Designing a nanobody against TusB

The chemical problem at this site on TusB, a sulfurtransferase complex subunit from Kushneria, was to cover a mixed surface. Aromatic and aliphatic side chains lay among acidic and basic ones, so a binder had to bury greasy groups while accommodating charges of both signs.

The target sequence: MNTLHLVNRSPFATRILDELAAAVCEGDHVLLIEDGVYAACGTALSDFPKGIKLWALEEDCVSRGIVPSEFPKRVDMAGFVDLTARAHRCVSWF

The starting nanobody: QVQLQESGGGLVQPGGSLRLSCTASESISDIFRMGWYRQISGKERELVARIFSRSGGTDYSDSVKGRFTITRDNTKNTVYLQMNSLKRGDTAVYYCNADFYEPSTDDDIWGQGTQVTVSS

Predicted complex (target, then binder):
């Protein structure tokens, strides 16, 4: 059983990543959208729990000028749809 | 251990066509998406096209839209890149890539690369 966690708030403006890290289970996916993609900058995700797949929405990264990197990996809207279709449940951290 | 085998590269004149193939060594897997990246000499590797295993959705770089088409054959664990209207600027080493859904397989895998040269 796996959950897709959607995060749209910046780690620079909230403690959302701390709350999320406490809630994720092995096999879960996290998708950063909107201002959540700022977590892809710097080291905000470096201590995140193991066994979790982390993604950032490409459209939101491009619109914010976030330079491509290997971590977190990117998905576009087609990838977002695919992740949603595979997940047992989706949880929004808005 | 999944391995990727590419084929179909070669030398072609401008305006010509090539079809690349990439086959994954195992038939059933948690492959999330497969695709093609290329490395033009002196530049960083860039996305060309990719296809998502479950939905069949596709993504193309702007430089190849309308000229390249990615398709898949799930019965053969194979993706194809049909490259039409080739230009000298398409000359590169083309790499197949597969990425996985399950977090326990964090690293994606890459093929060895196949050379495409567009020259006359």
């Amino acid at each position: 059983m796996n959950t897709l966690h959607l995060v749209n708030r910046s780690p620079f403006a909230t403690r959302i990543l701390d709350e999320l890290a406490a809630a994720v289970c092995e096999g879960d996916h996290v998708l950063l959208i909107e201002d959540g993609v700022y977590a892809a900058c710097g080291t905000a995700l470096s201590d995140f729990p193991k066994g979790i797949k982390l993604w950032a929405l490409e459209e939101d990264c491009v619109s914010r000028g976030i330079v491509p990197s290997e971590f977190p990996k990117r998905v576009d809207m087609a990838g977002f749809v695919d992740l949603t279709a595979r997940a047992h449940r989706c949880v929004s951290w808005f | 251990q999944v391995q990727l085998q590419e084929s179909g590269g070669g030398l072609v004149q401008p305006g010509g066509s090539l079809r690349l193939s990439c086959t994954a060594s195992e038939s059933i897997s948690d492959i999330f998406r497969m695709g093609w990246y290329r490395q033009i000499s002196g530049k960083e590797r860039e996305l060309v096209a990719r296809i998502f295993s479950r939905s069949g959705g596709t993504d193309y770089s702007d430089s190849v839209k309308g000229r390249f088409t990615i398709t898949r054959d799930n019965t053969k664990n194979t993706v194809y890149l049909q490259m039409n209207s080739l230009k000298r600027g398409d000359t590169a080493v083309y790499y197949c890539n597969a990425d996985f859904y399950e977090p326990s397989t964090d690293d994606d895998i890459w093929g060895q690369g196949t050379q495409v040269t567009v020259s006359s």

Residues are numbered sequentially along each chain, without an antibody numbering scheme. All structures and binding effects described here were computed, and none was measured. Each mutant was made from the working design, the best so far, and compared with it.

The first change, F32L in CDR1, was predicted to be tolerated. Phenylalanine had packed against target W55, V75, D82, L83 and R86, and leucine kept all but V75. A smaller hydrophobic group apparently served as well, but with no advantage, F32 stayed.

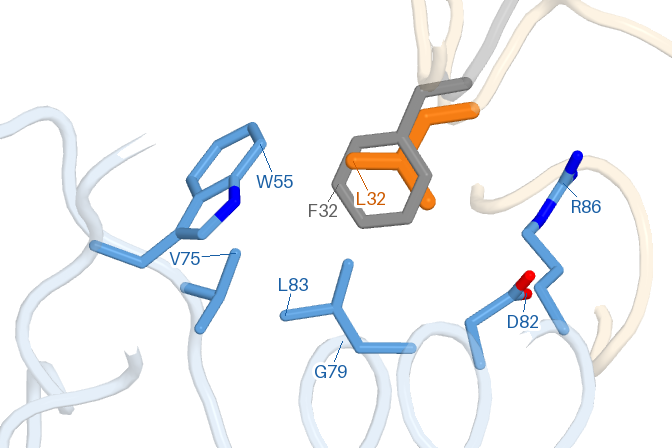
F32L near target W55, V75 and L83, with the old side chain gray, the new one orange and target residues blue. Dashes in these pictures mark polar contacts in a single prediction; some don't hold up in repeat predictions, and the text doesn't count them.

Y101A in CDR3 gave a large predicted loss. The tyrosine had hydrogen-bonded to target N2, made a backbone hydrogen bond to H29, and rested against H29, L83 and R86. With only a methyl group there, the model found no reliable docking position, suggesting that the ring was an anchor.

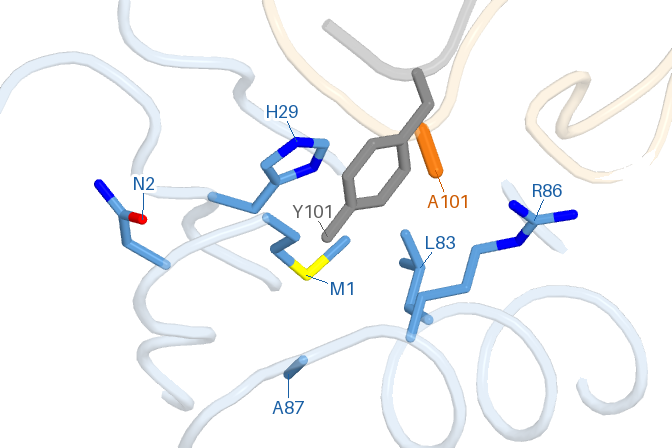
Y101A with target N2, H29, L83 and R86.

I31K in CDR1 was predicted to impair binding severely. Isoleucine had only grazed target R86, yet the mutant could not be placed with confidence. A lysine beside an arginine might have been repelled, but so faint a contact did not establish a cause.

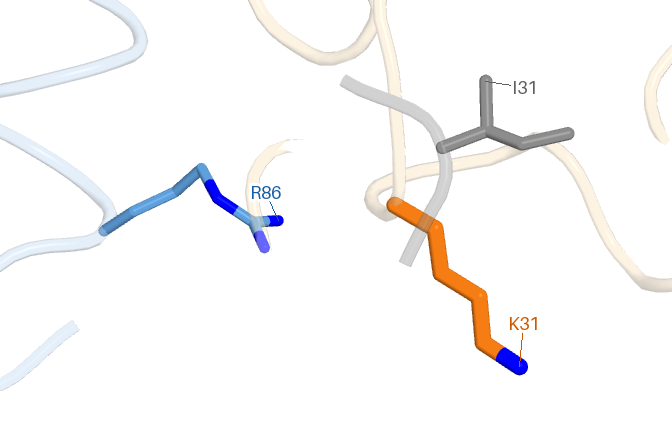
I31K beside target R86.

F52H in CDR2 brought a predicted gain. Phenylalanine had lain against A78, G79 and D82 on a target helix, and histidine kept the last two. A smaller, polar ring was probably a better neighbor for the aspartate's carboxylate. This mutant became the working design.

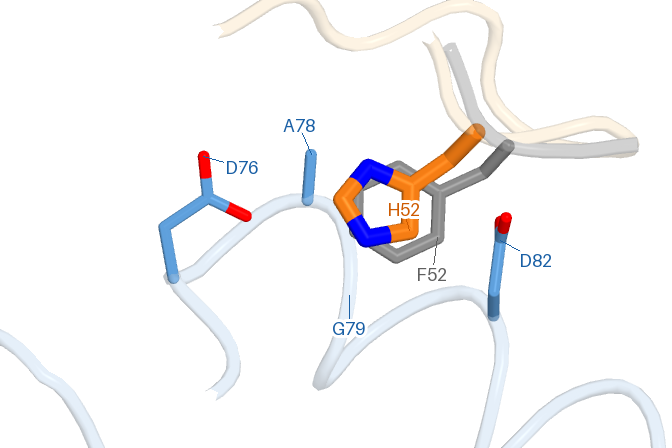
F52H with target A78, G79 and D82.

For R54Y in CDR2, the predicted effect was neutral. Arginine had packed against target R86 despite their shared positive charge. Tyrosine removed that pairing, contacted target D82, A85 and R86, and made a backbone hydrogen bond to D82. However, binder F32 lost touch with R86, perhaps offsetting any benefit. R54 was kept.

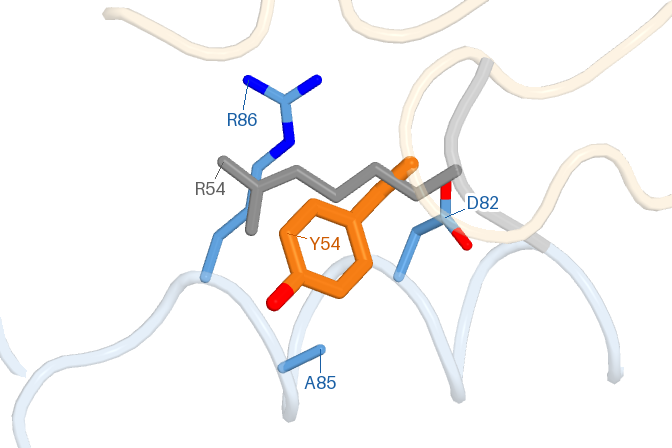
R54Y with target D82, A85 and R86.

Y101E made the nanobody far less likely to bind, by the model. No dependable complex emerged to replace the tyrosine's contacts with target N2, H29, L83 and R86. Glutamate could in principle pair with R86 but, like alanine, it lacked a broad ring to cover this patch.

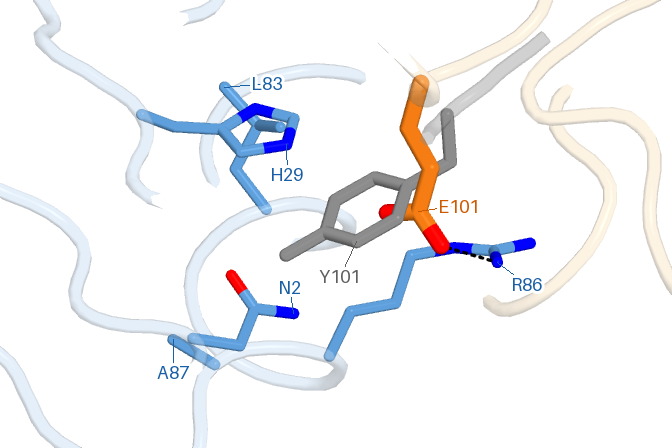
Y101E with target N2, H29, L83 and R86.

The predicted effect of R33V in CDR1 was strongly negative. Arginine had hydrogen-bonded to the backbone of target R74, whereas valine made no lasting contact, probably being too short and unable to offer a side-chain hydrogen bond. Binder D59 also came near target E58, an unfavorable meeting of acids.

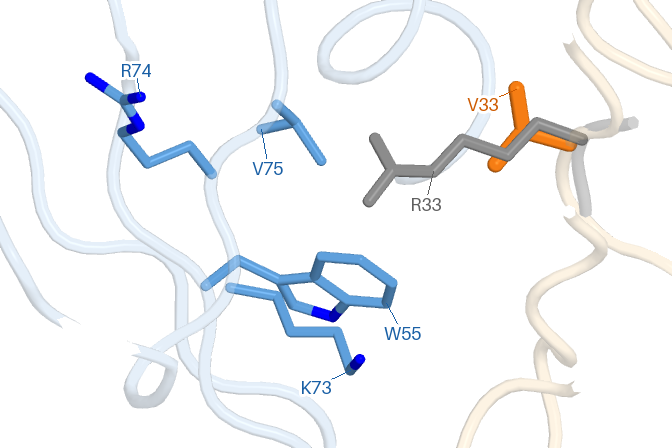
R33V with target W55, R74 and V75.

Together, I31E in CDR1 and S55N in CDR2 produced a large predicted loss. In the working design, I31 had made a backbone hydrogen bond to target R86, and S55 had bonded to target D82 through both backbone and side chain. The mutant had no trustworthy pose, and neither change could be blamed alone. Still, both mutants with a charge at binder position 31 had now fared badly.

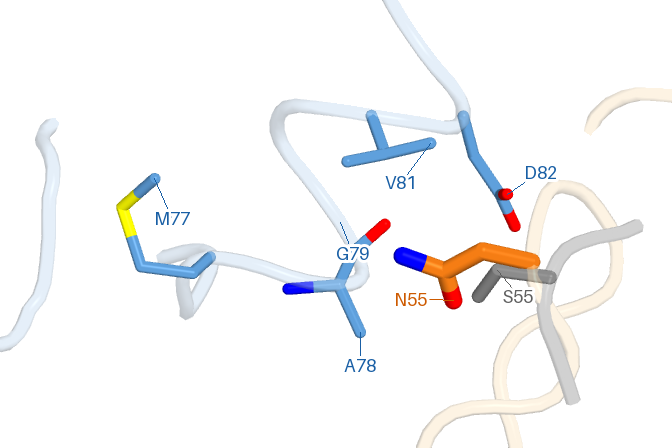
S55N near target A78, V81 and D82, with the mutant laid onto the earlier design's pose.

S55V, paired with D108G in CDR3, was predicted to be damaging. Valine packed against target A78 and D82 but gave up serine's hydrogen bonds, while glycine lost aspartate's salt bridge to target K73. Binder D107 gained a backbone hydrogen bond to K73 but approached the like-charged target E70. Either lost polar interaction could have accounted for the result.

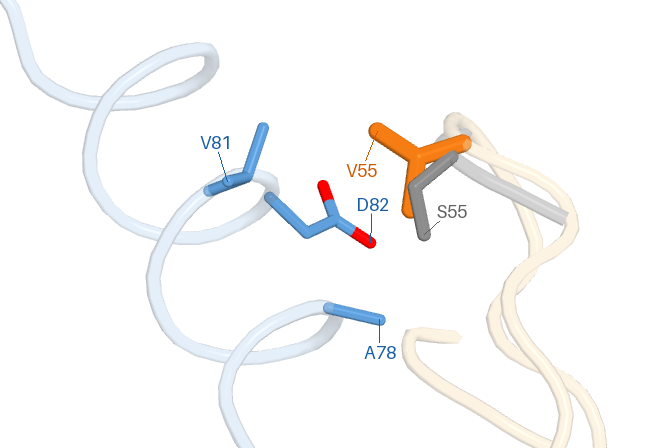
S55V with target A78, V81 and D82.

R33Y was predicted to improve binding. In place of arginine's bond to target R74, tyrosine packed on V75 and hydrogen-bonded to both the backbone and side chain of D76. Binder R50 took over the R74 bond and formed a salt bridge with target E58, while framework R45 paired with target E70, although binder I31, F32 and H52 each shed a contact. Set beside valine, this suggested that position 33 needed reach and a hydrogen-bonding tip, with no requirement for charge. The change joined F52H in the working design.

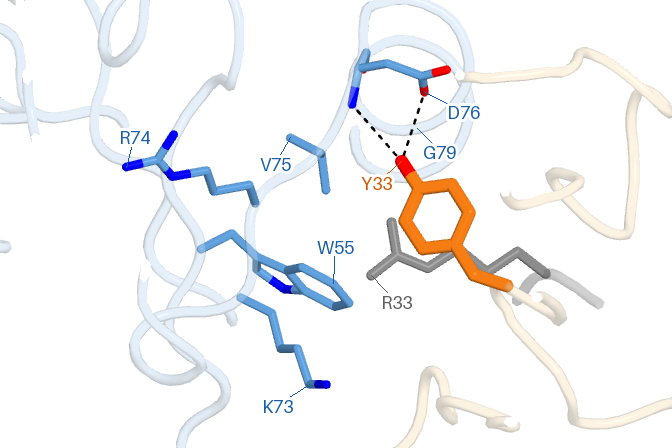
R33Y with target R74, V75 and D76.

R54S led to a predicted loss. In the updated complex, arginine had formed a salt bridge with target D82 and packed against D82 and R86. Serine hydrogen-bonded to both but gave up the bridge and the packing, and new contacts from binder Y33 and H52 did not compensate. Since tyrosine had been tolerated earlier, bulk seemed to matter more here than charge.

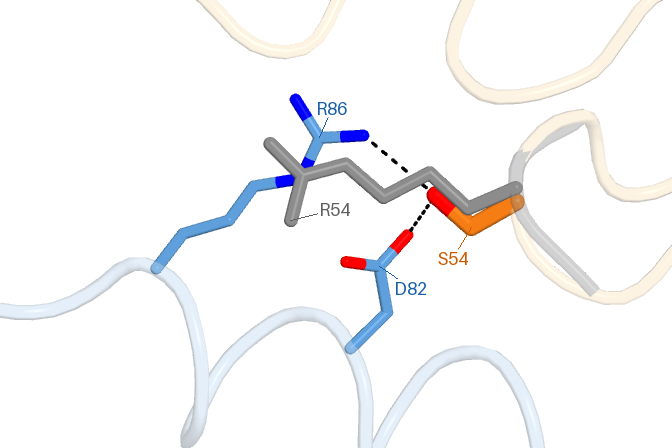
R54S with target D82 and R86.

Combining H52K with P103F in CDR3 was predicted to be highly damaging. Histidine had contacted target A78 and hydrogen-bonded to D82, while proline had nestled against target G27, G51, I52 and K53. The model could not settle on a complex. A flexible lysine might have fitted the helix poorly, or phenylalanine might have crowded the proline's niche, but the two effects could not be separated.

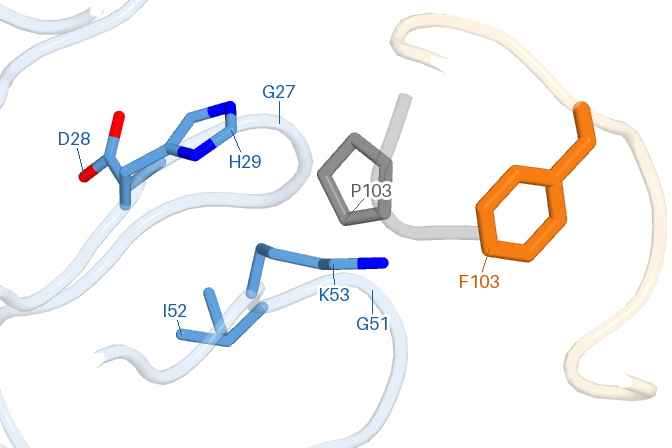
P103F near target G27, G51, I52 and K53, with the mutant superposed on the earlier design's pose.

With S29P in CDR1 and D99L in CDR3, the nanobody was more likely to bind, by the model. Binder position 29 made no steady contact before or after, though proline may have stiffened the loop. Leucine gave up aspartate's salt bridge to target K53, kept its packing on K73 and added W55. Meanwhile, binder D107 took over the K53 bridge and packed against both lysines. The mutant thus seemed to gain hydrophobic contact while keeping the charge paired, although neither change was tested alone. Both entered the working design.

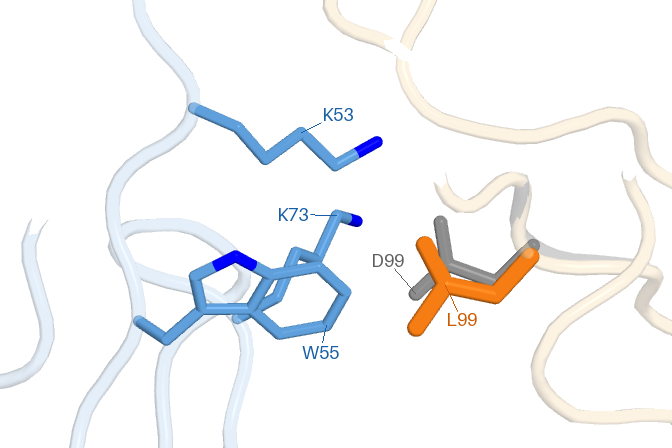
D99L with target K53, W55 and K73.

A large predicted loss followed Y101S with D108Y. Serine lost the hydrogen bond to target N2 and only brushed the surrounding surface. The new tyrosine packed on target E70 and K73, and binder D107 replaced its predecessor's K73 salt bridge, but binder R45 lost its bridge to E70. The earlier Y101 mutants made the missing ring the likelier cause, without clearing D108Y.

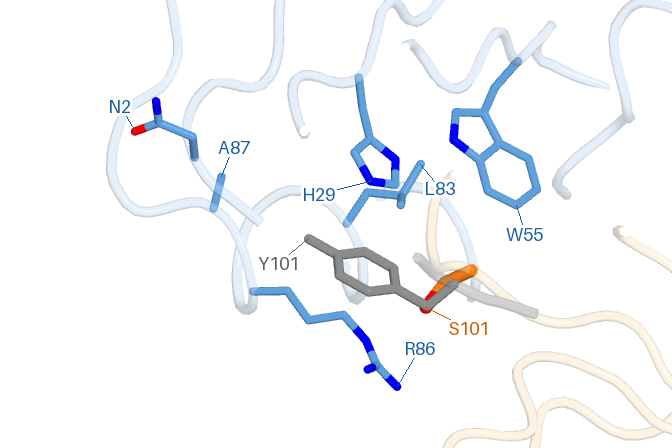
Y101S with target N2, H29, L83 and R86.

G57S in CDR2 left predicted binding about the same. Glycine had made no steady contact, and serine merely skimmed target D76 and A78, while binder D59 stopped packing on D76. The position appeared peripheral, and the change was not kept.

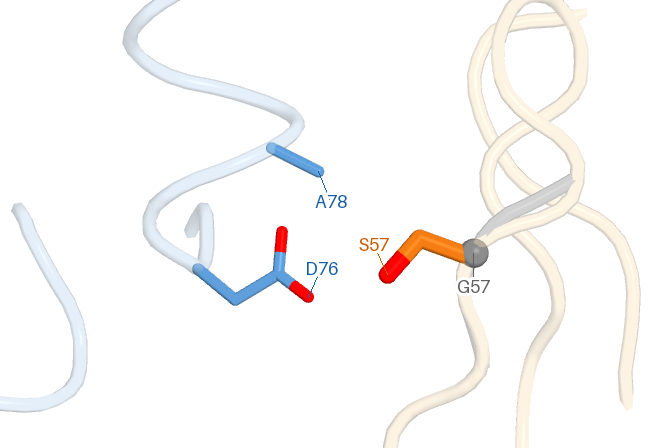
G57S beside target D76 and A78.

F100I in CDR3 was predicted to be tolerated. Both residues hydrogen-bonded to target K53 through their backbone, which probably explained why the side chain mattered little. Contacts from binder R45 to target E70 and binder D59 to target D76 disappeared at no evident cost. The working design stood.

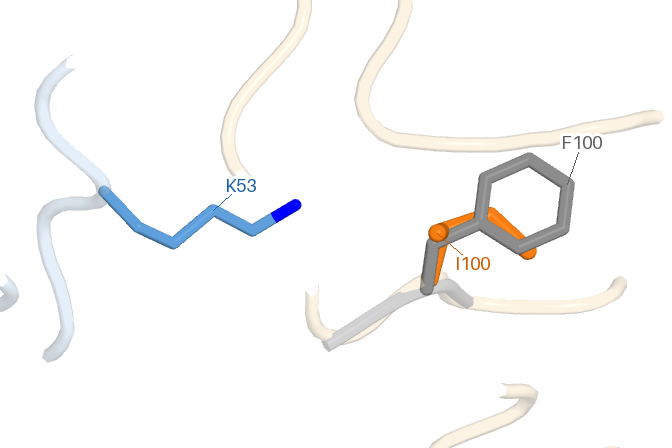
F100I beside target K53.

Making G57S and F100I together gave neither a predicted gain nor a loss. Serine again grazed target D76 and A78, the backbone bond to K53 persisted, and binder D59 lost its packing on D76. The two neutral changes stayed neutral in combination and were set aside.

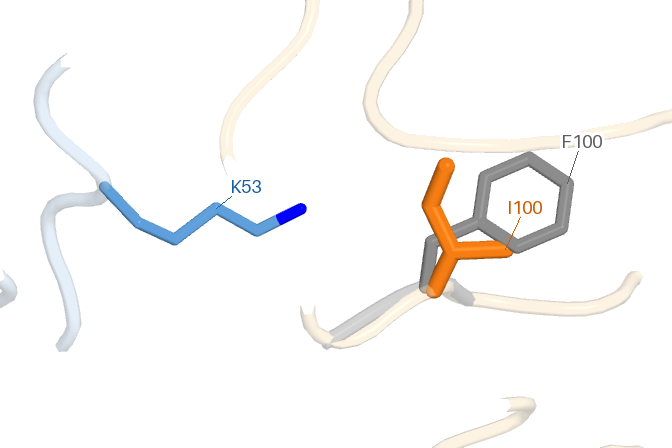
F100I beside target K53 in the mutant also carrying G57S.

For G57S with E102D in CDR3, the predicted effect was negligible. Serine made the same faint contacts, and the shorter acid, like glutamate, scarcely reached target K53. Binder P103 gained packing on target H29 while binder D107 lost its packing on target K73. Neither change was adopted.

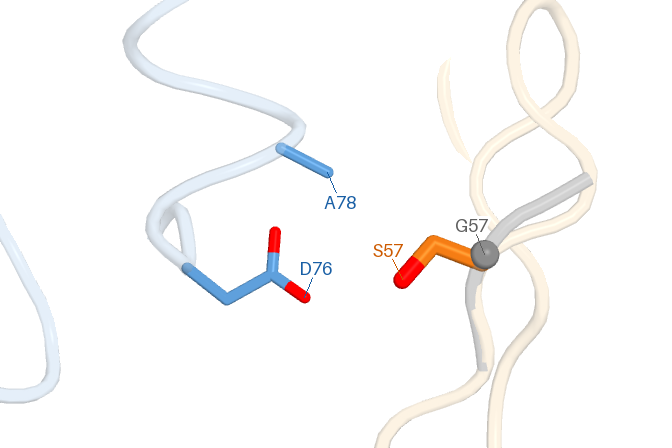
G57S beside target D76 and A78 in the mutant also carrying E102D.

The best design carried S29P, R33Y, F52H and D99L. It showed a large predicted gain over the starting nanobody, with a confidently modelled interface.

Its sequence: QVQLQESGGGLVQPGGSLRLSCTASESIPDIFYMGWYRQISGKERELVARIHSRSGGTDYSDSVKGRFTITRDNTKNTVYLQMNSLKRGDTAVYYCNALFYEPSTDDDIWGQGTQVTVSS

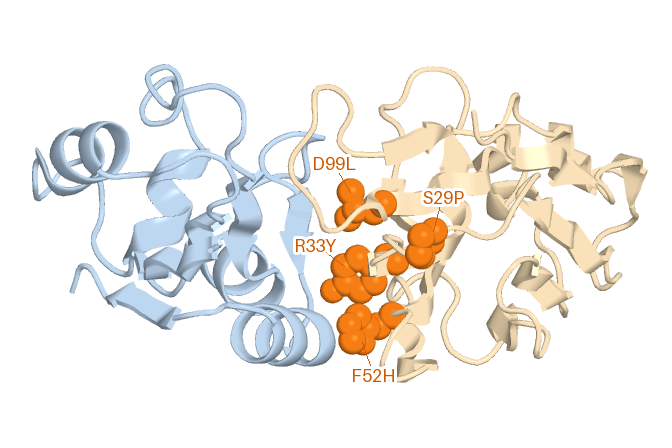
The final complex, with the target pale blue, the binder pale orange and side chains that differ from the start as orange spheres.

The predictions favored a hydrophobic center bordered by polar partners. Binder Y101 had the strongest support as an anchor, covering target H29, L83 and R86 and bonding to N2. Binder position 32 accepted phenylalanine or leucine against target W55 and L83, and L99, introduced together with P29, also packed on W55. At binder position 33, the model preferred tyrosine reaching target V75 and D76. Around target D82, it favored a polar ring at binder position 52 and a large side chain at 54. The best design also retained S55 and P103, and paired binder D107 and D108 with target K53 and K73, although these residues were never tested singly.

The changes to avoid, by these predictions, were small or acidic replacements for binder Y101, valine at 33, serine at 54, and lysine or possibly any charge at 31. The conservative changes at binder positions 57, 100 and 102 offered no predicted benefit.